Designing a minibinder against a Spirochaeta africana recombinase domain

Target sequence: MPSISDRSRLPYEVNRYGCRVFVLIAIPQFVEGRCLDSEQILNLIARGKAVDEVIVNEMLRCGRQEHLLINWAFEALGSTRQGRQVGWAPEHVARDNWQYMVQHWETAGPDGHFILADRGQKEIYNPSRDPAIEMKQIVRRLCYSTWEA

Starting binder sequence: MVYYSAKKAEAAIEKKLASIPEYAGSTIEGFVIEENDKDPDSVIAFVIVLKDGKLKAAELTLPLKEIQ

Modelled complex:
């Protein structure tokens, strides 16, 4: 299992972004067994922010920014693999066509908290180890598939 | 789920963008391939392009066989 950089060990300007970005770019790192360095992570965040401004009117088209981030992270690792969300409903969770789950948890905060889990819903990556984050209940389970393109 | 070659998809997108005057001279910043529920022989490419220092979004329809 690769040692993915703890979010708290990055410069403050990088660490203050949402945990969702770190969870999404962790998927390619687990798939490839290699880690992104700080420079690569900063670049991905900058690209994601720039695109988010463009697609704000496209917010009803869920998953596009997330898919870009995942695929850019594969690219930064020198991989030709691709990834995308394949579902979030209970029937999607029961399928066998995905390898990683992003769990969105309710917290005291308005945005919640995101972690990465495996097929058994076991946490494999938590981008923030702040004990002040009280993870109350899972609000959404987002299933991701990756493939060699 | 649609399986495709990222390299072939990028080439097909480049060709399509070159044929559209609005996007002439643009470069691909990123793309997402989505199933086309209305036409299973094609896909929808959501593309972020960079032109004249500005990012723009484009939705393109591509033949599925061109990217496999």
């Amino acid at each position: 299992m690769p040692s993915i950089s703890d979010r708290s060990r990055l410069p403050y300007e990088v660490n203050r972004y949402g945990c969702r970005v770190f969870v999404l770019i962790a998927i390619p790192q687990f798939v490839e067994g290699r880690c992104l360095d700080s420079e690569q992570i900063l670049n991905l965040i900058a690209r994601g922010k720039a695109v988010d401004e463009v697609i704000v009117n496209e917010m009803l088209r869920c998953g596009r920014q997330e898919h870009l981030l995942i695929n850019w992270a594969f690219e930064a690792l020198g991989s030709t693999r691709q990834g995308r969300q394949v579902g979030w409903a209970p029937e999607h969770v029961a399928r066998d066509n995905w390898q990683y789950m992003v769990q969105h948890w309710e917290t005291a905060g308005p945005d919640g908290h995101f972690i990465l889990a495996d097929r058994g819903q076991k946490e494999i990556y938590n981008p923030s180890r702040d004990p002040a984050i009280e993870m109350k209940q899972i609000v959404r389970r987002l299933c991701y598939s990756t493939w060699e393109a | 789920m649609v399986y495709y070659s990222a390299k072939k998809a990028e080439a097909a997108i480049e060709k399509k963008l070159a044929s559209i005057p609005e996007y002439a001279g643009s470069t691909i910043e990123g793309f997402v391939i989505e199933e086309n529920d209305k036409d299973p022989d094609s896909v929808i490419a959501f593309v972020i392009v960079l032109k004249d220092g500005k990012l723009k979004a484009a939705e393109l329809t591509l033949p599925l066989k061109e990217i496999q």

The target was a resolvase/invertase-type recombinase catalytic domain-containing protein from Spirochaeta africana, and the binder had 68 residues. All structures and binding effects described here were computed, not measured.

The site had a helical part and a strand part. On the helices, binder V32, I48 and L55 met hydrophobic residues including target A50, V51, V54 and L68, while binder E29, E34 and E59 paired with target arginines. On the strands, target Q82, R84 and W147 received the binder's N-terminal residues. Each mutant was made from the best design so far and compared with it.

1. What S to T at position 5 and E to L at position 29 did to predicted binding was weaken it greatly. Binder E29 had made backbone hydrogen bonds with target R47 and W72 and a salt bridge with that arginine, whereas binder S5 had only grazed target A149. The mutant could not be placed reliably. Losing the charge pair was a plausible cause, though it was not tested alone. The starting design was kept.

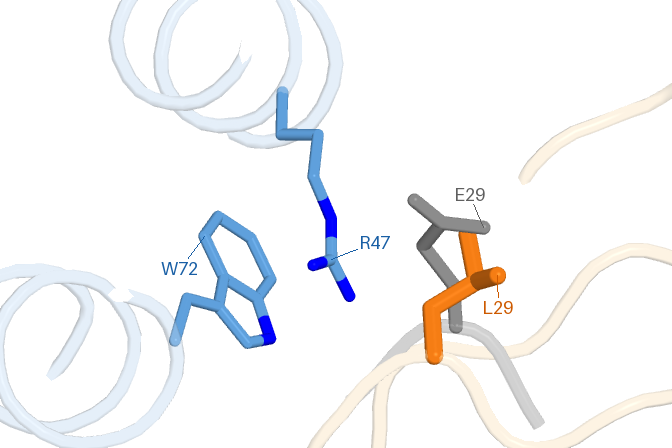
E to L at position 29 beside target R47 and W72, with the old side chain gray, the new one orange and target residues blue. Dashes in these pictures mark polar contacts in a single prediction; the discussion ignores those that don't recur across predictions.

2. Consider E to A at position 29, I to L at position 48 and L to V at position 55, which sharply worsened modelled binding. Binder I48 had rested against target V51, and binder L55 against target A50 and V54. No dependable complex emerged, so the lost acid and the reshaped hydrophobic contacts both remained suspects. The starting design stayed.

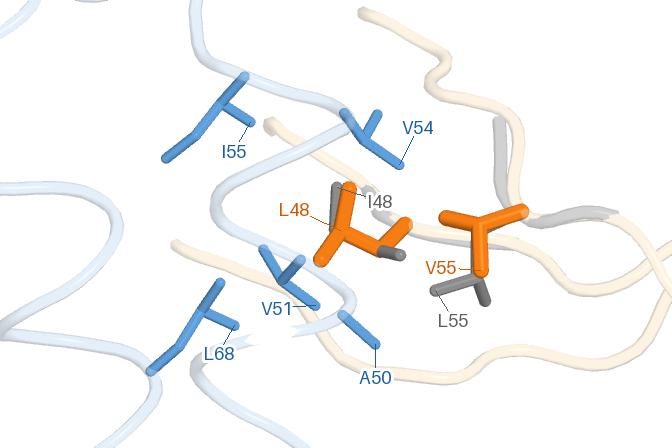
I to L at position 48 and L to V at position 55, overlaid on the earlier pose near target A50, V51 and V54.

3. When introduced into this binder, M to V at position 1 and Y to K at position 3 improved predicted binding. Binder V1 kept methionine's contacts with target R84 and V86 but lost target W147, while binder K3 lay against that tryptophan as tyrosine had. Lysine can interact favorably with an aromatic ring, but the contacts did not clearly explain the gain. This mutant became the best design so far.

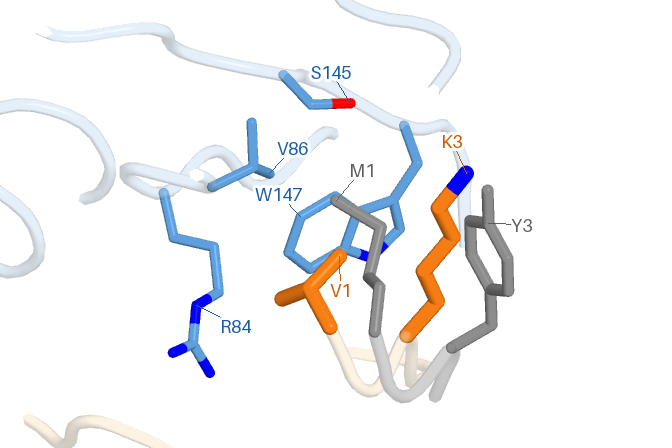
M to V at position 1 and Y to K at position 3, with target R84, V86 and W147.

4. The binder was changed by S to W at position 5 and G to F at position 30. What followed for computed binding was severe impairment. Binder G30 had brushed target L68 and W72, and binder S5 target A149. The mutant found no convincing placement, perhaps because there was no room for one or both large rings, and it was dropped.

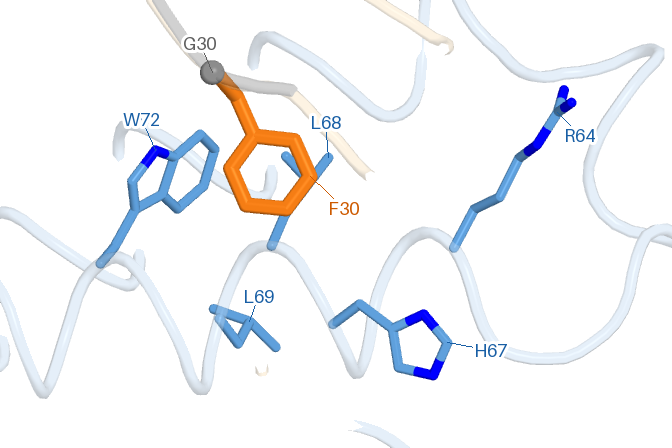
G to F at position 30, overlaid on the earlier pose near target H67, L68 and W72.

5. What E to K at position 29 and E to I at position 34 did to expected binding was weaken it greatly. Binder E29 had hydrogen-bonded with target R47 and W72, and binder E34 had formed a salt bridge with target R64. Removing acids and adding a positive charge probably suited this arginine-rich surface poorly, although no reliable structure was available to show it. Neither mutation was kept.

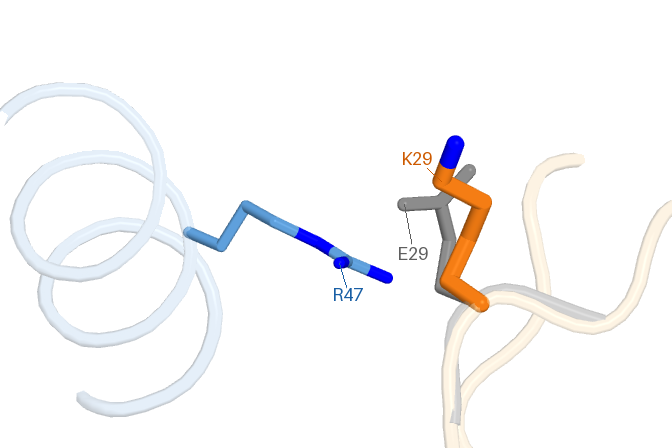
E to K at position 29, overlaid on the earlier pose beside target R47.

6. Consider Y to S at position 4, F to T at position 31 and E to D at position 59, which made predicted binding much worse. Binder Y4 had hydrogen-bonded to target Q82 and leaned on target W147, a span that serine was unlikely to cover. Binder F31 had skimmed target L68, and binder E59 had paired with target R64. With the new placement uncertain, the blame could not be divided, and the mutant was discarded.

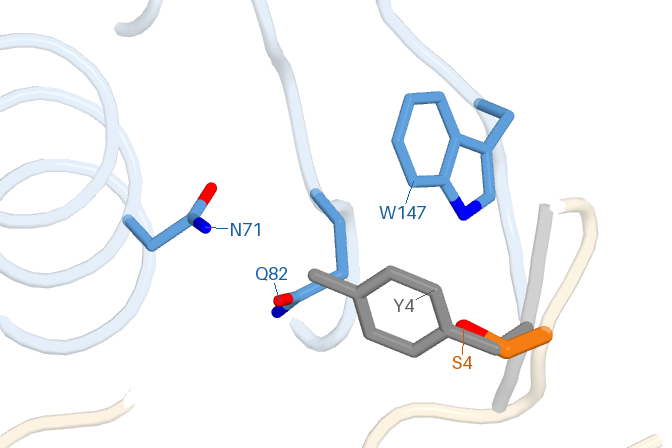
Y to S at position 4, overlaid on the earlier pose near target N71, Q82 and W147.

7. When introduced together, V to Q at position 1 and S to V at position 5 impaired modelled binding. Binder Q1 only grazed target R84, S145 and W147, where valine had packed against target R84 and V86, and binder V5 stayed peripheral. Binder K3 lost target W147, although binder A6 gained a backbone hydrogen bond to target A149. The result suggested a preference for a hydrophobic residue at position 1, and neither mutation was kept.

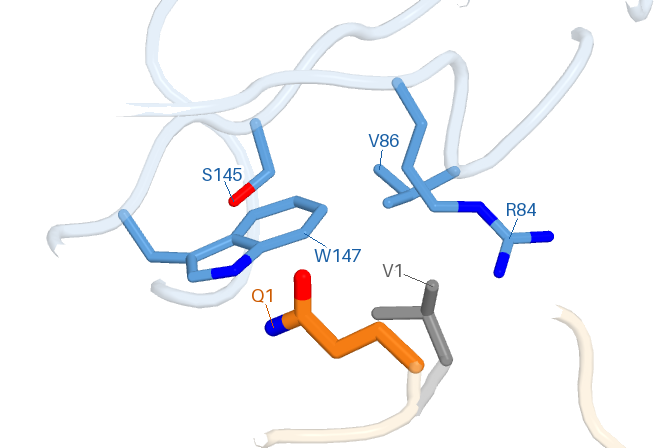
V to Q at position 1, with target R84, V86, S145 and W147.

8. The binder was changed by V to F at position 1, A to L at position 6 and E to D at position 59. What followed for predicted binding was enhancement. Binder F1 kept target R84 and V86 and added target S145 and W147. Binder L6 exchanged alanine's contact with target Q82 for target T80 and A149, with a backbone hydrogen bond to the latter. Binder D59 preserved the salt bridge to target R64. Broader packing probably helped, and all three mutations were carried forward.

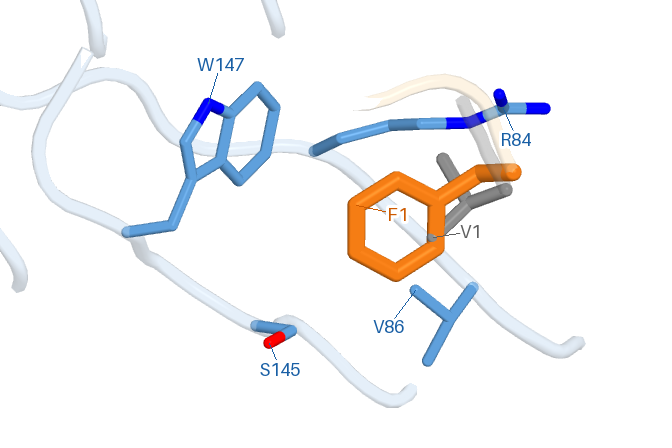
V to F at position 1, with target R84, V86, S145 and W147.

9. What K to F at position 3, L to K at position 6 and V to S at position 32 did to computed binding was weaken it severely. Binder F3 still met target W147, and binder K6 kept the backbone bond to target A149 while trading target T80 for Q82. Binder S32 held target H67 but lost L68, and binder E34 stopped packing against target R64. Poorer hydrophobic coverage may have been responsible. The mutant was set aside.

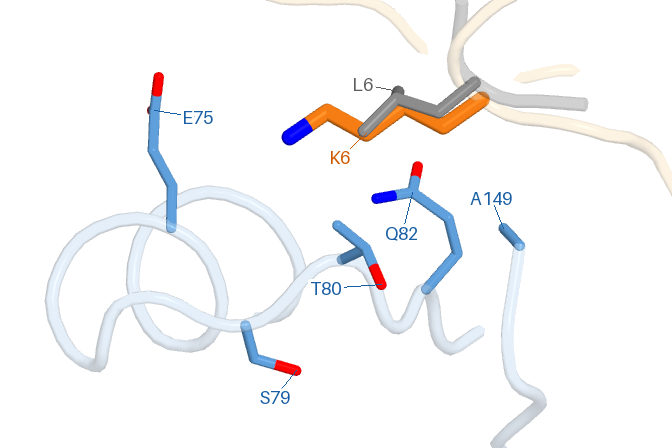
L to K at position 6, with target T80, Q82 and A149.

10. Consider F to I at position 31 and E to M at position 34, which greatly worsened expected binding. Binder F31 had made only glancing contact with target L68 and N71, but binder E34 had formed salt bridges with target R61 and R64, which neutral methionine could not replace. That explanation remained tentative, since the mutant had no trustworthy placement. Both mutations were dropped.

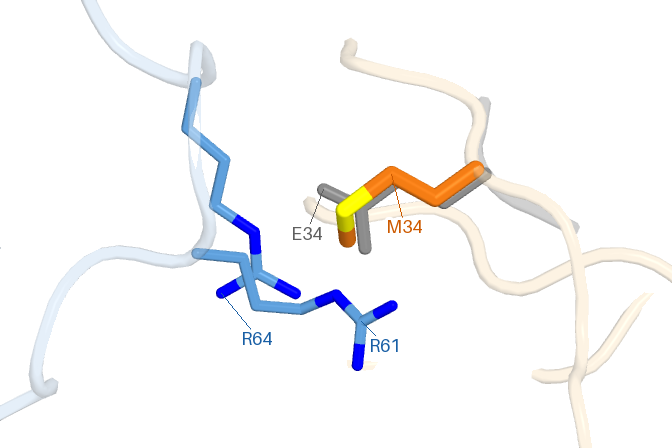
E to M at position 34, overlaid on the earlier pose near target R61 and R64.

11. When introduced into this binder, L to V at position 6 and K to F at position 7 badly impaired predicted binding. Binder V6 touched target Q82 and A149 but lost target T80 and the backbone hydrogen bond. Binder F7 picked up target T80, while binder F46 lost target I55. The new aromatic contact apparently could not offset these losses, and the best design so far was unchanged.

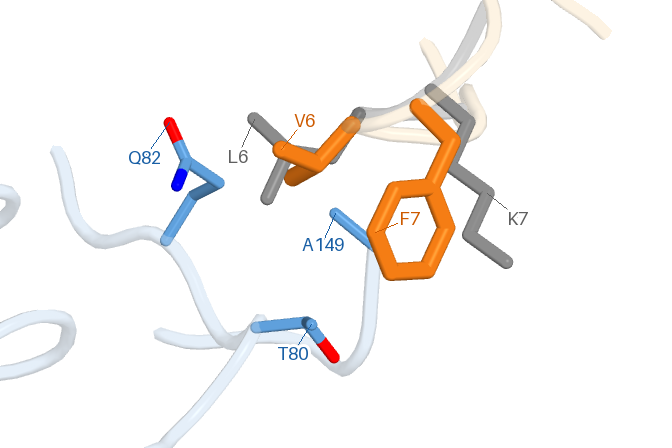
L to V at position 6 and K to F at position 7, with target T80, Q82 and A149.

12. The binder was changed by Y to F at position 4, F to K at position 46 and I to K at position 48. What followed for modelled binding was a large loss. Phenylalanine lacked the hydroxyl that had probably bonded to target Q82. Binder F46 had covered target I55 and R64, and binder I48 target V51, so the lysines would have brought positive charge to hydrophobic residues and an arginine. No credible complex was found, and the mutant was discarded.

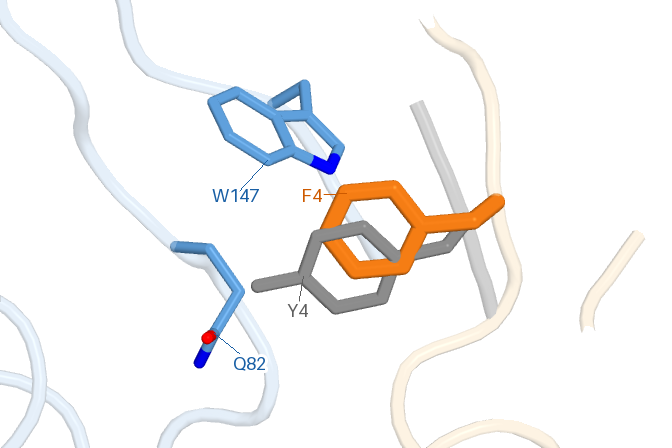
Y to F at position 4, overlaid on the earlier pose near target Q82 and W147.

13. What F to L at position 31 and L to V at position 62 did to predicted binding was strengthen it. Binder L31 only brushed target L68, N71 and Q82, and position 62 had no lasting target contact before or after. Binder Y4 shifted its packing from target Q82 to A149 while keeping its hydrogen bond, and binder L6 gained target Q82. The benefit may therefore have been indirect. This mutant became the best design so far.

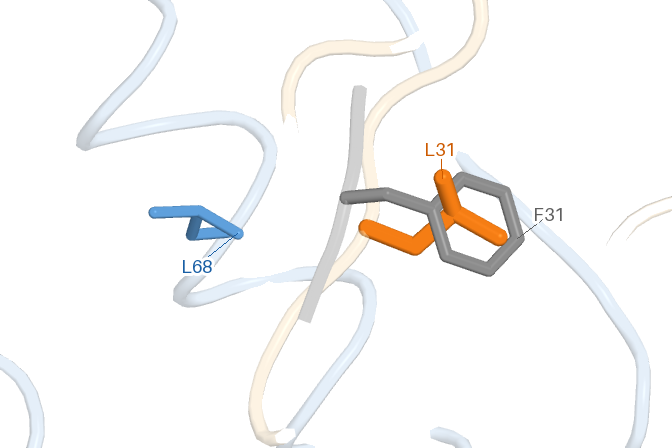
F to L at position 31, beside target L68.

14. Consider Y to P at position 4 and L to F at position 6, which worsened computed binding. Binder P4 kept target W147 but lost the hydrogen bond to target Q82. Binder F6 met only that glutamine, giving up target T80 and A149 and the backbone bond. Binder I33 gained target W147, but binder K3 came near the like-charged target R84. Lost hydrogen bonds and repulsion could both have contributed. Neither mutation was kept.

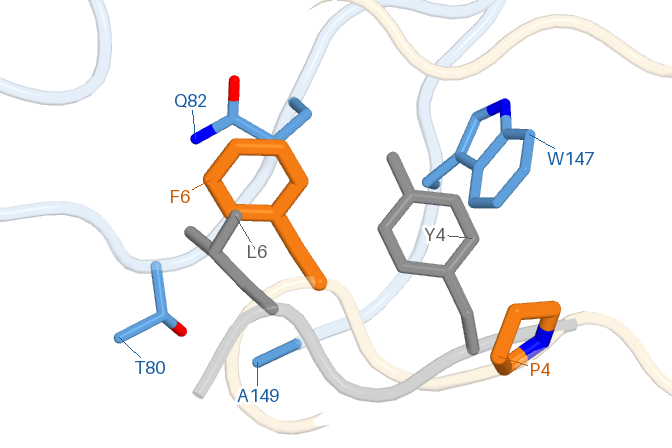
Y to P at position 4 and L to F at position 6, with target T80, Q82, W147 and A149.

15. When introduced together, V to N at position 32 and L to M at position 55 severely impaired expected binding. Binder V32 had sat against target H67 and L68, and binder L55 against target A50 and V54. The mutant could not be positioned with confidence and was dropped. Like serine earlier, asparagine may have been too polar for position 32, though neither was tested alone.

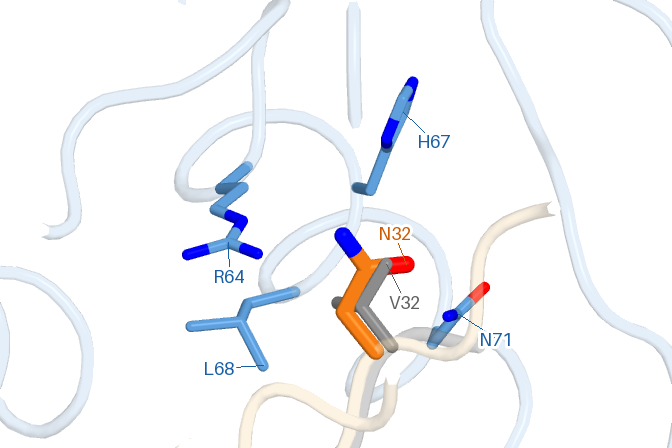
V to N at position 32, overlaid on the earlier pose near target H67 and L68.

16. The binder was changed by L to T at position 6, I to L at position 48 and D to K at position 59. What followed for predicted binding was heavy impairment. Threonine had less reach than leucine toward target T80, Q82 and A149, position 48 changed shape against target V51 and L68, and lysine reversed the charge facing target R64. Without a reliable complex, these possible causes could not be separated. The mutant was set aside.

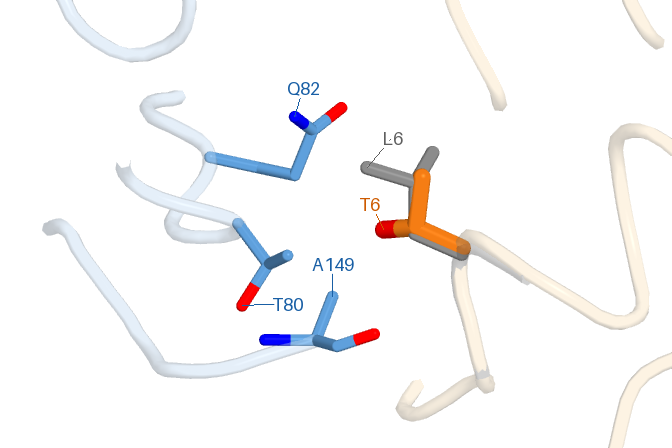
L to T at position 6, overlaid on the earlier pose near target T80, Q82 and A149.

17. What L to Y at position 31 and E to F at position 34 did to modelled binding was weaken it greatly. Binder Y31 stayed marginal, while binder F34 spread over target R64, H67 and R84 without a salt bridge. Binder I33 gained a backbone hydrogen bond to target R84, and binder Y4 lost target A149. Extra packing seemed a poor substitute for the charge pair, and neither mutation was kept.

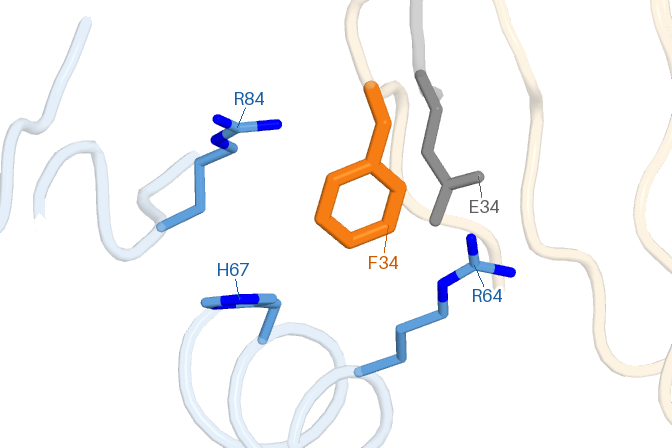
E to F at position 34, with target R64, H67 and R84.

The best design overall was mutant 13, which was predicted to bind far better than the start. It carried F1, K3, L6, L31, D59 and V62, accumulated from mutants 3, 8 and 13.

Final binder sequence: FVKYSLKKAEAAIEKKLASIPEYAGSTIEGLVIEENDKDPDSVIAFVIVLKDGKLKAADLTVPLKEIQ

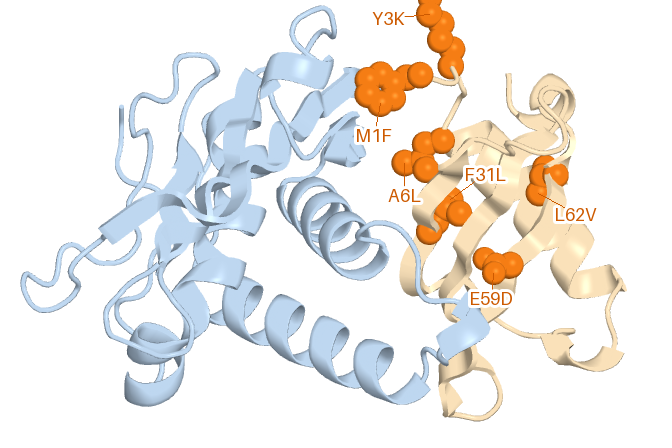
The final complex, with the target pale blue, the binder pale orange and side chains that differ from the start as orange spheres.

Because every mutant combined mutations, the preferences of single positions were inferences. At the binder's N-terminus, the predictions favored a hydrophobic residue such as F1 against target R84 and W147, and Y4 to hydrogen-bond with target Q82 while covering target W147. They also favored binder L6 against target T80, Q82 and A149, with its backbone bonded to that alanine.

Across the target's helices, the predictions favored hydrophobic side chains: binder V32 on target H67 and L68, binder F46 on target I55 and R64, binder I48 on target V51 and L68, and binder L55 on target A50 and V54. They favored acids facing the arginines, with binder E29 near target R47, and binder E34 and an acid at position 59 paired with target R64. They disfavored mutants that removed these acids, made binder positions 1, 6, 32, 46 or 48 polar or charged, or put a large ring in place of binder G30.